Researcher: The target is FlgC, a rod protein of the bacterial flagellar basal body: MNLIAGVDLSASALNAEKTRLDIIAENIANAQTTRGPNGRPYQRQIVTFESELMKHHAADGSVVGPQLQGVEVAGISRDPTPGQRVYDPQNPDAGPDGTVQMPNVNLAYEMVDLISASRAYEANLSVVHNARQMADKALQIGH

The starting design is a 64-residue minibinder: PPLLPLANGMSPAELQRFFAEIVELAEDGLLPDKAFEAFAAVRGPFEPELYARFAEIYRERRAR

Predicted complex (target, then binder):
């Protein structure tokens, strides 16, 4: 049934976008983290996606129905670009010259990415919600 | 409280507009917890009414 296939595709997209949202939020939360767990400034995380065939199996293990192309997170990597050095002698991570190596997080770009990812997430959530409403109405047939 | 550094090339008015969108996302329940906490902990050139709305949503979310 096309509703079930559409829900599976949108559920795959929801999982991928939720991961992206979480990574963007982590970048924002660490925009001023001058010393992370490895003793170095936080490096911005980058999410990559890939297509993946989604398969459905019958009780005998055979693939049933159309194979759908979903979206999955391929990996999470660190942006190697150095951040700016800023004069902040009050920072405990400041060097002898009073400067601190800041994370390579551009807060404006991360805010734009957050809004874009949240809107994409909302769109996929609306698809799942509408499919549930159609399924609920179909169950009312003959009542 | 730590000050949020202003983004290069973004005016205070643009930053204010983006924060208003972040508040709308928070109202719609679409803002991730880590972003919520990060924005709750910062100070910027935001209008007091937007900050007050965000703080109210944050308090309501934590109360549950």
């Amino acid at each position: 049934m096309n509703l079930i296939a559409g829900v599976d595709l949108s559920a795959s997209a929801l999982n991928a976008e939720k991961t992206r949202l979480d990574i963007i939020a982590e970048n924002i939360a660490n925009a001023q983290t001058t010393r992370g767990p490895n003793g170095r400034p936080y490096q911005r995380q980058i999410v990559t996606f890939e297509s993946e065939l989604m398969k459905h199996h019958a009780a005998d293990g055979s693939v049933v129905g159309p194979q759908l192309q979903g979206v999955e997170v391929a990996g999470i990597s660190r942006d190697p670009t150095p951040g700016q050095r800023v004069y902040d002698p009050q920072n405990p991570d400041a060097g002898p010259d009073g400067t601190v190596q800041m994370p390579n997080v551009n807060l404006a770009y991360e805010m734009v990415d957050l809004i874009s990812a949240s809107r994409a997430y909302e769109a996929n959530l609306s698809v799942v919600h509408n499919a549930r409403q159609m399924a609920d109405k179909a169950l009312q047939i003959g009542h | 409280p730590p000050l949020l550094p202003l983004a290069n090339g973004m005016s205070p008015a643009e930053l204010q507009r983006f924060f208003a969108e972040i508040v709308e996302l928070a109202e719609d329940g679409l803002l991730p917890d880590k972003a919520f906490e990060a924005f709750a902990a910062v100070r910027g050139p935001f209008e007091p009414e937007l900050y007050a709305r965000f703080a109210e949503i944050y308090r309501e979310r934590r109360a549950r």

Where do they meet?

Modeller: On a mostly helical surface of FlgC. All structures and binding outcomes here are computed predictions, not measurements. The binder's first helix lays Phe18, Ile22 and Leu25 on a hydrophobic patch around target Met111, Leu114 and Ile115, while its Glu21 forms a salt bridge with target Arg119. From the second helix, Ala38 and Phe39 cover target Ile28, and Lys34 pairs with target Glu26. Binder loop residues Leu4 and Met10 reach target Leu107 and Ala108, respectively.

Researcher: How does the binder mutation Ala41→Lys look for binding?

Modeller: Promising: predicted binding improves, and this mutant becomes the running best. Ala41, in the second helix, has no lasting target contact, and lysine only grazes target Ala29, which explains little. Elsewhere, binder Leu15, Phe19 and Val42 gain packing on target Ala108, Met111 and Leu107, while binder Pro32 and Lys34 ease away from target Leu21 and Glu26. A shift in seating may be responsible.

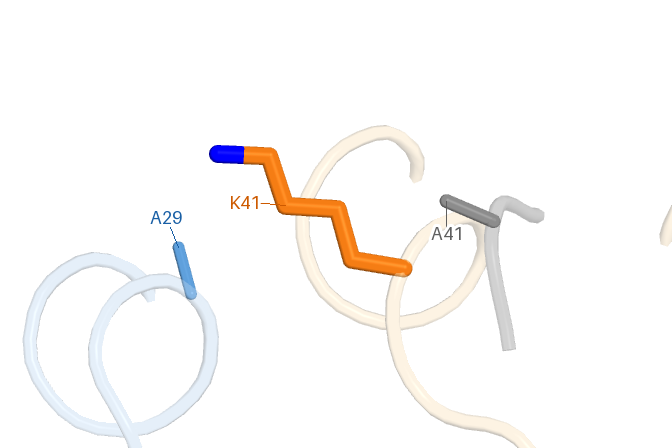
Ala41→Lys beside target Ala29, with the old side chain gray, the new one orange and the target blue. Only one of the repeated predictions is pictured each time, with dashes for its possible hydrogen bonds; some don't hold up in repeat predictions, and the text doesn't count them.

Researcher: Keeping Lys41, what is expected of Leu15→Met, Ile22→Val and Lys34→Phe together?

Modeller: Binding is likely much impaired relative to the running best. Leu15 normally rests on target Ala108, Ile22 sits among target Met111, Leu114 and Ile115, and Lys34 brushes target Asp22 and Glu26. The mutant cannot be placed reliably. A smaller core side chain or a lost positive charge near those acids could matter, but the effects are not separable.

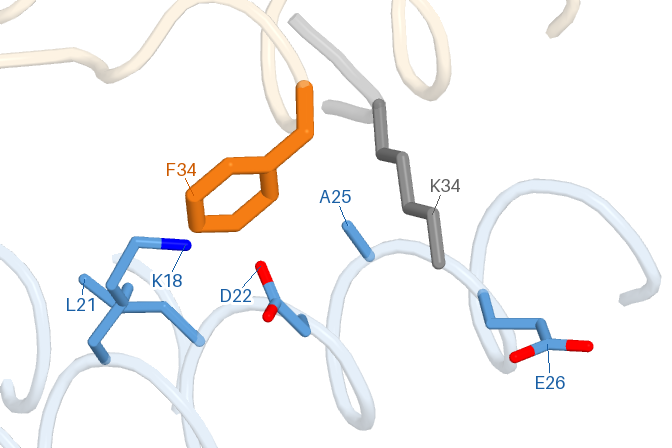
Lys34→Phe with target Lys18, Leu21, Asp22, Ala25 and Glu26.

Researcher: Explain what Leu25→Phe, Leu31→Lys and Ala35→Ser do to binding.

Modeller: They severely impair predicted binding, leaving no trustworthy arrangement of the complex. In the running best, Leu25 fits against target Ile115, Ser118 and Arg119, while Leu31 and Ala35 both touch target Leu114. Surrounding that leucine with polar groups is plausibly costly, as is the larger ring at binder position 25.

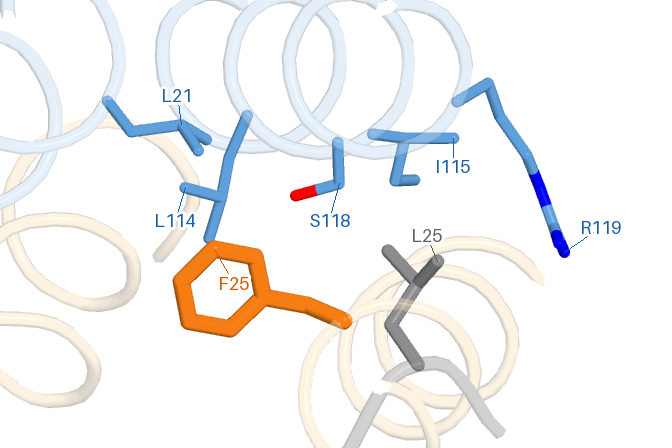
Leu25→Phe laid onto the earlier pose, near target Ile115, Ser118 and Arg119.

Researcher: How would Leu4→Ser change engagement with the target?

Modeller: It weakens modelled engagement, so Leu4 stays. This loop leucine lies against target Gln32 and Leu107, whereas serine only skims Gln32. Binder Pro32 regains target Leu21, but that apparently does not make up for the lost hydrophobic cover on Leu107.

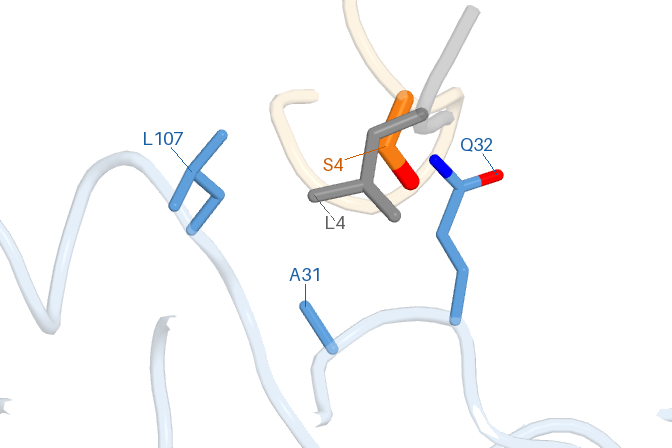
Leu4→Ser with target Ala31, Gln32 and Leu107.

Researcher: Would the binder bind better or worse after Leu25→Trp, Leu30→Ala and Ala38→Leu?

Modeller: Far worse, by prediction. The mutations enlarge the residue facing target Ile115 and Ser118, trim a loop residue lying on target Glu122, and add bulk where Ala38 meets target Ile28 and Ala29. Crowding is a reasonable guess, though there is no dependable mutant structure to check it against.

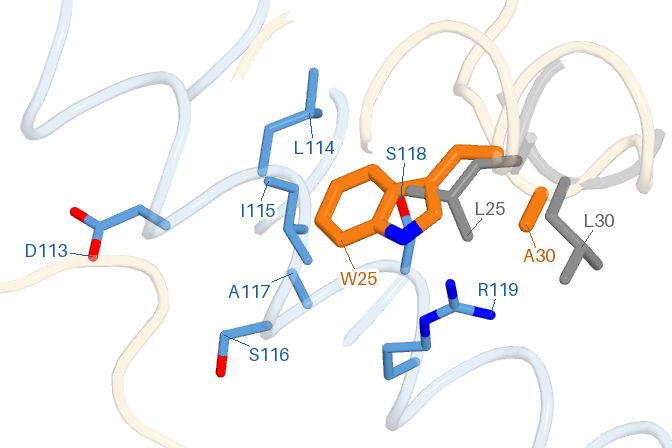
Leu25→Trp and Leu30→Ala laid onto the earlier pose, with target residues Asp113 through Arg119.

Researcher: How does Leu25→Gln look on its own?

Modeller: Very poor: predicted binding deteriorates sharply, and the binder's placement becomes uncertain. Glutamine is close to leucine in size but ends in a polar amide. This suggests that the spot against target Ile115, Ser118 and Arg119 needs a nonpolar side chain.

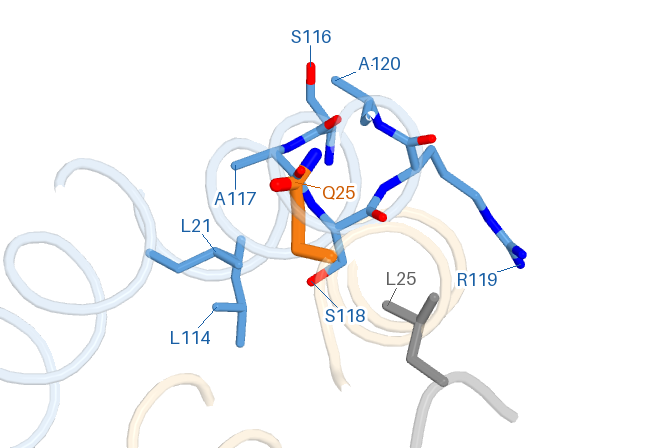
Leu25→Gln laid onto the earlier pose, near target Leu114, Ser118 and Arg119.

Researcher: What is the expected outcome of Leu15→Ser, Leu25→Phe and Ala38→Glu?

Modeller: Binding is likely far below the running best, with no convincing docked position. Three nonpolar contacts change at once: Leu15 on target Ala108, Leu25 on target Ile115, and Ala38 on target Ile28 and Ala29. Burying a charge against that last pair seems unfavorable, but its share of the loss is unknown.

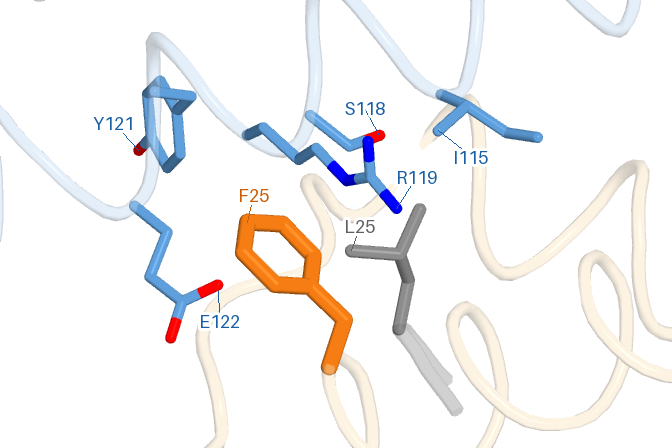
Leu25→Phe with target Ile115, Ser118, Arg119, Tyr121 and Glu122.

Researcher: What does Leu31→Ile do to binding?

Modeller: It leaves predicted binding about unchanged. Either side chain reaches target Leu114 from the binder's loop, and binder Pro32 picks up target Leu21. The position seems to tolerate a differently branched hydrophobic residue. The running best keeps Leu31.

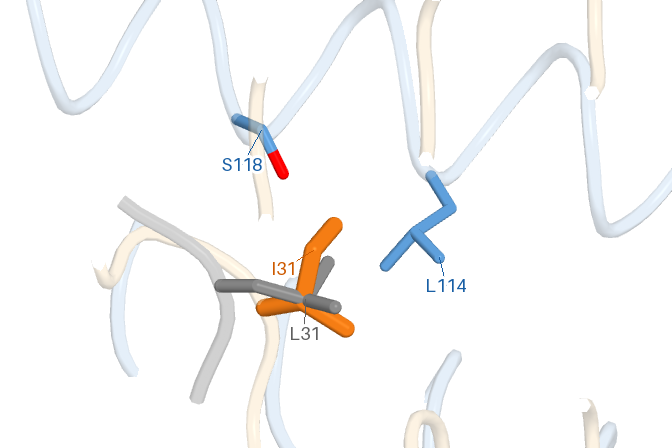
Leu31→Ile with target Leu114 and Ser118.

Researcher: How would Leu4→Lys, Glu21→Met and Phe39→Tyr change engagement?

Modeller: They greatly weaken computed engagement, and the new contacts cannot be read reliably. Each has a possible cost. Lysine brings charge to where Leu4 covers target Leu107, methionine cannot keep the salt bridge to target Arg119, and tyrosine adds a hydroxyl where Phe39 nestles among target Ile28, Met111 and Leu114.

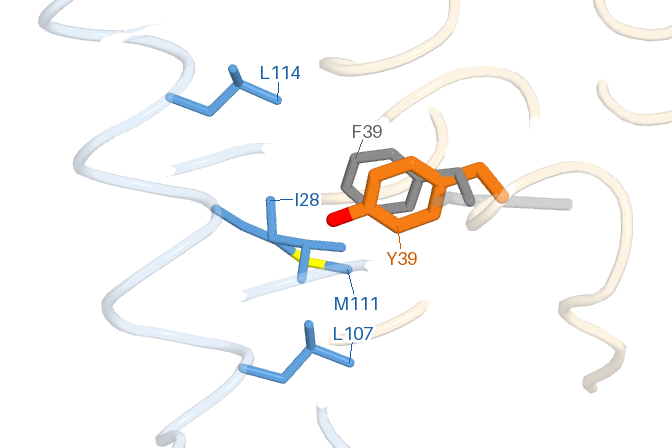
Phe39→Tyr with target Ile28, Leu107, Met111 and Leu114.

Researcher: Is binding better or worse after Pro2→Thr, Leu25→Glu and Phe39→Trp?

Modeller: Much worse, the predictions say, with no settled binding mode. Pro2 only grazes target Gln32, but Leu25 and Phe39 sit on the target's central hydrophobic patch. A charge at position 25 would plausibly share glutamine's problem, and tryptophan may be too large at 39.

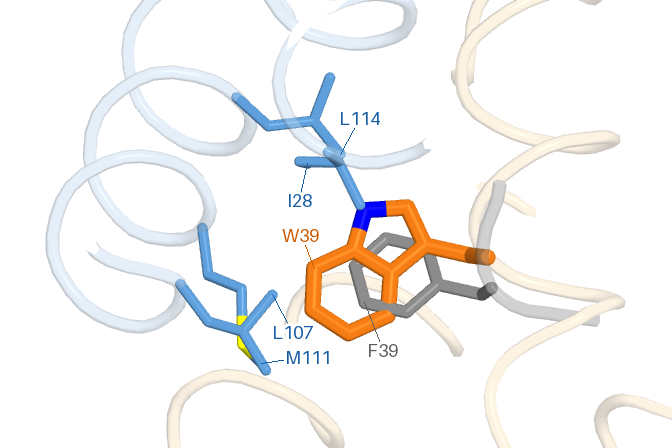
Phe39→Trp laid onto the earlier pose, with target Ile28, Leu107, Met111 and Leu114.

Researcher: How does Glu21→Gly look for binding?

Modeller: Poor: predicted binding deteriorates, and the complex is no longer well defined. Glu21 leans on target Ile115 and pairs with target Arg119. Glycine has no side chain for either role and may also loosen the first helix.

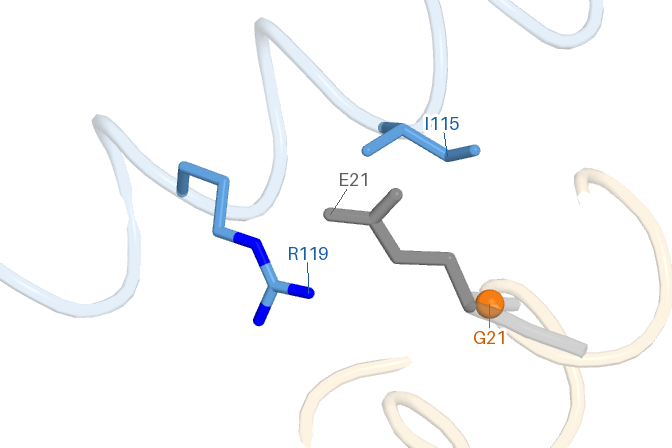
Glu21→Gly with target Ile115 and Arg119.

Researcher: What should we expect from Leu3→Asn, Ile22→Trp and Val42→Phe?

Modeller: Likely a large loss relative to the running best. Leu3 has just a glancing contact with target Gln32, while Ile22 is set among target Met111, Leu114 and Ile115, and Val42 meets target Leu107. The two aromatic rings may overfill the interface, although no credible pose is available to show it.

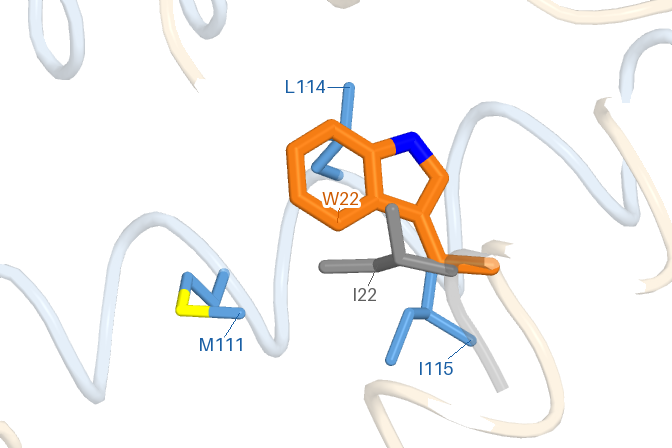
Ile22→Trp with target Met111, Leu114 and Ile115.

Researcher: Explain what Phe18→Leu, Asp28→Glu and Ala35→Val do to binding.

Modeller: They greatly enhance predicted binding, and all three join Lys41 in the running best. Leu18 keeps phenylalanine's contacts with target Met111, Val112 and Ile115, and Val35 offers target Leu114 more nonpolar surface. Asp28 has no steady partner, but the longer Glu28 forms a salt bridge with target Arg119, despite lying near the like charge of target Glu122. Binder Lys34 also recovers its salt bridge with target Glu26. Packing and charge pairing may both help, and no single mutation can take the credit.

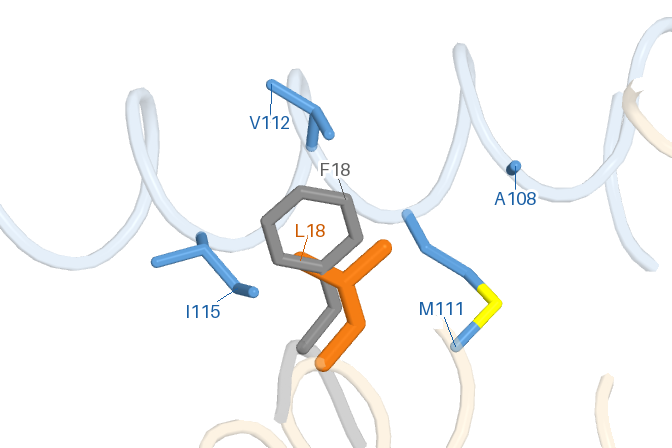
Phe18→Leu with target Ala108, Met111, Val112 and Ile115.

Researcher: From there, how would Glu28→Trp, Phe39→Tyr and Val42→Tyr change engagement?

Modeller: They weaken modelled engagement drastically, leaving the binder without a clear seat. Tryptophan cannot keep Glu28's salt bridge to target Arg119. Phe39 and Val42 both touch target Ile28 in the running best, and two tyrosines may be too bulky or polar there.

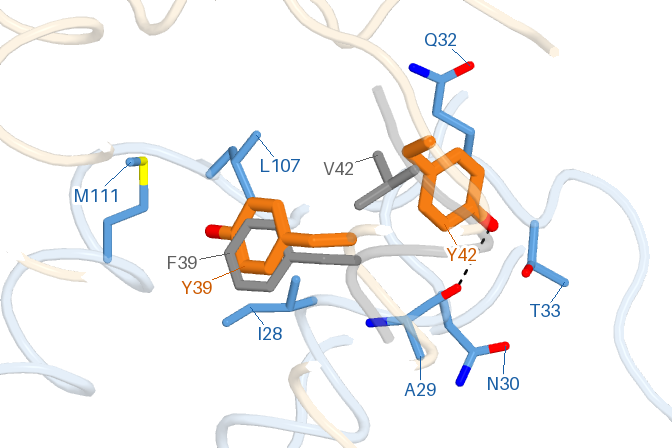
Phe39→Tyr and Val42→Tyr near target Ile28, Gln32, Leu107 and Met111.

Researcher: Would it bind better or worse after Leu6→Pro, Ala7→Pro and Pro45→Tyr?

Modeller: Better, by prediction, and this mutant becomes the running best. In the binder's loop, position 6 gives up target Leu107, while position 7 goes from brushing target Asn106 to resting on Leu107. Pro45 has no regular partner, but Tyr45 hydrogen-bonds to target Gln32 and lies against both Gln32 and Leu107. Binder Leu18, Phe39 and Lys41 also gain packing on target Ala108, Leu114 and Ala29. Tyrosine's ring and hydroxyl seem suited to this partly polar edge, though the new prolines may contribute by stiffening the loop.

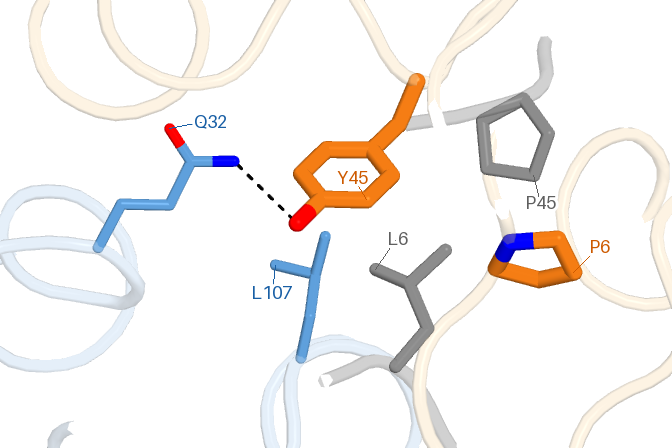
Pro45→Tyr and Leu6→Pro with target Gln32 and Leu107.

Researcher: How do Met10→His, Ala38→Ile and Phe39→Tyr look on that background?

Modeller: Very poor: computed binding falls steeply, and no reliable complex emerges. Met10 covers target Ala108, Ala38 sits close against target Ala25, Ile28 and Ala29, and Phe39 spans target Ile28, Met111 and Leu114. Added polarity or bulk could disturb any of these. Every mutant with Tyr39 fares badly, but each also carries other mutations.

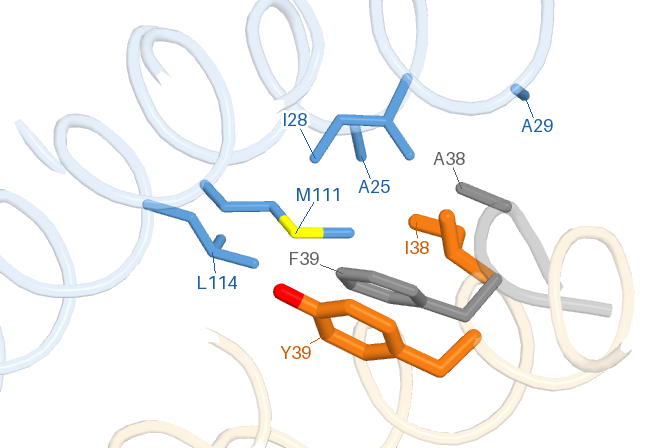
Ala38→Ile and Phe39→Tyr with target Ala25, Ile28, Ala29, Met111 and Leu114.

Researcher: What is the expected outcome of Leu25→Met?

Modeller: Likely comparable to the running best, which keeps Leu25. Methionine touches the same target residues, Ile115, Ser118 and Arg119, consistent with a need for a nonpolar chain of about this size. Elsewhere, binder Leu15 and Val42 gain target Leu107 and Ile28, binder Ile22 loses target Leu114, and binder Glu28 moves away from target Glu122.

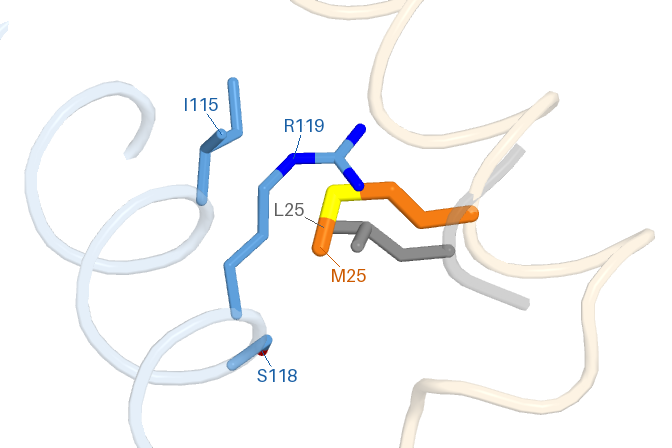
Leu25→Met with target Ile115, Ser118 and Arg119.

Researcher: Which design ranks highest overall?

Modeller: The one carrying Leu6→Pro, Ala7→Pro, Phe18→Leu, Asp28→Glu, Ala35→Val, Ala41→Lys and Pro45→Tyr. Its interface is confidently modelled, and it is predicted to bind far better than the start: PPLLPPPNGMSPAELQRLFAEIVELAEEGLLPDKVFEAFAKVRGYFEPELYARFAEIYRERRAR

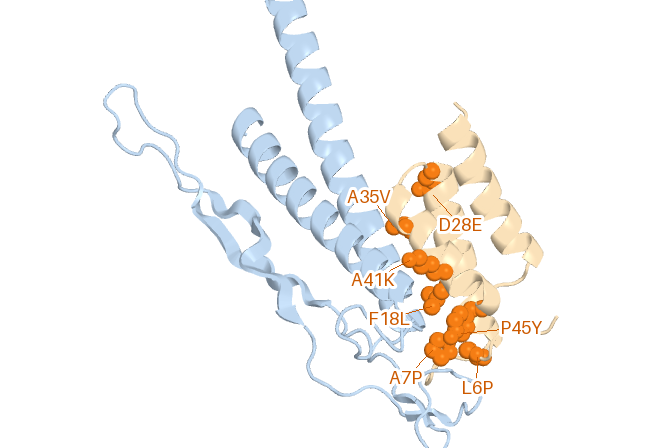
The final complex, with the target pale blue, the binder pale orange and side chains that differ from the start as orange spheres.

Researcher: So what does FlgC want from a binder?

Modeller: The predictions favor closely fitted nonpolar side chains over target Ile28, Met111, Leu114 and Ile115. On the binder, that means medium aliphatic residues at 18 and 22, leucine or methionine at 25, valine at 35, a small alanine at 38 and phenylalanine at 39.

Around that core they favor complementary charges, with binder Glu28 facing target Arg119 and binder Lys34 facing target Glu26. Binder Lys41 and Glu21 are worth keeping, though the latter's contact in the final design is packing on target Ile115. At the edge, they favor hydrophobic loop cover for target Leu107 and a residue such as Tyr45 that can also hydrogen-bond to target Gln32.

The clearest things to avoid, each seen alone, are glutamine at binder position 25, glycine at 21 and serine at 4. Larger or more polar residues at 22, 38 and 39, and aromatic rings at 25, also look unfavorable, though that evidence comes only from combined mutations.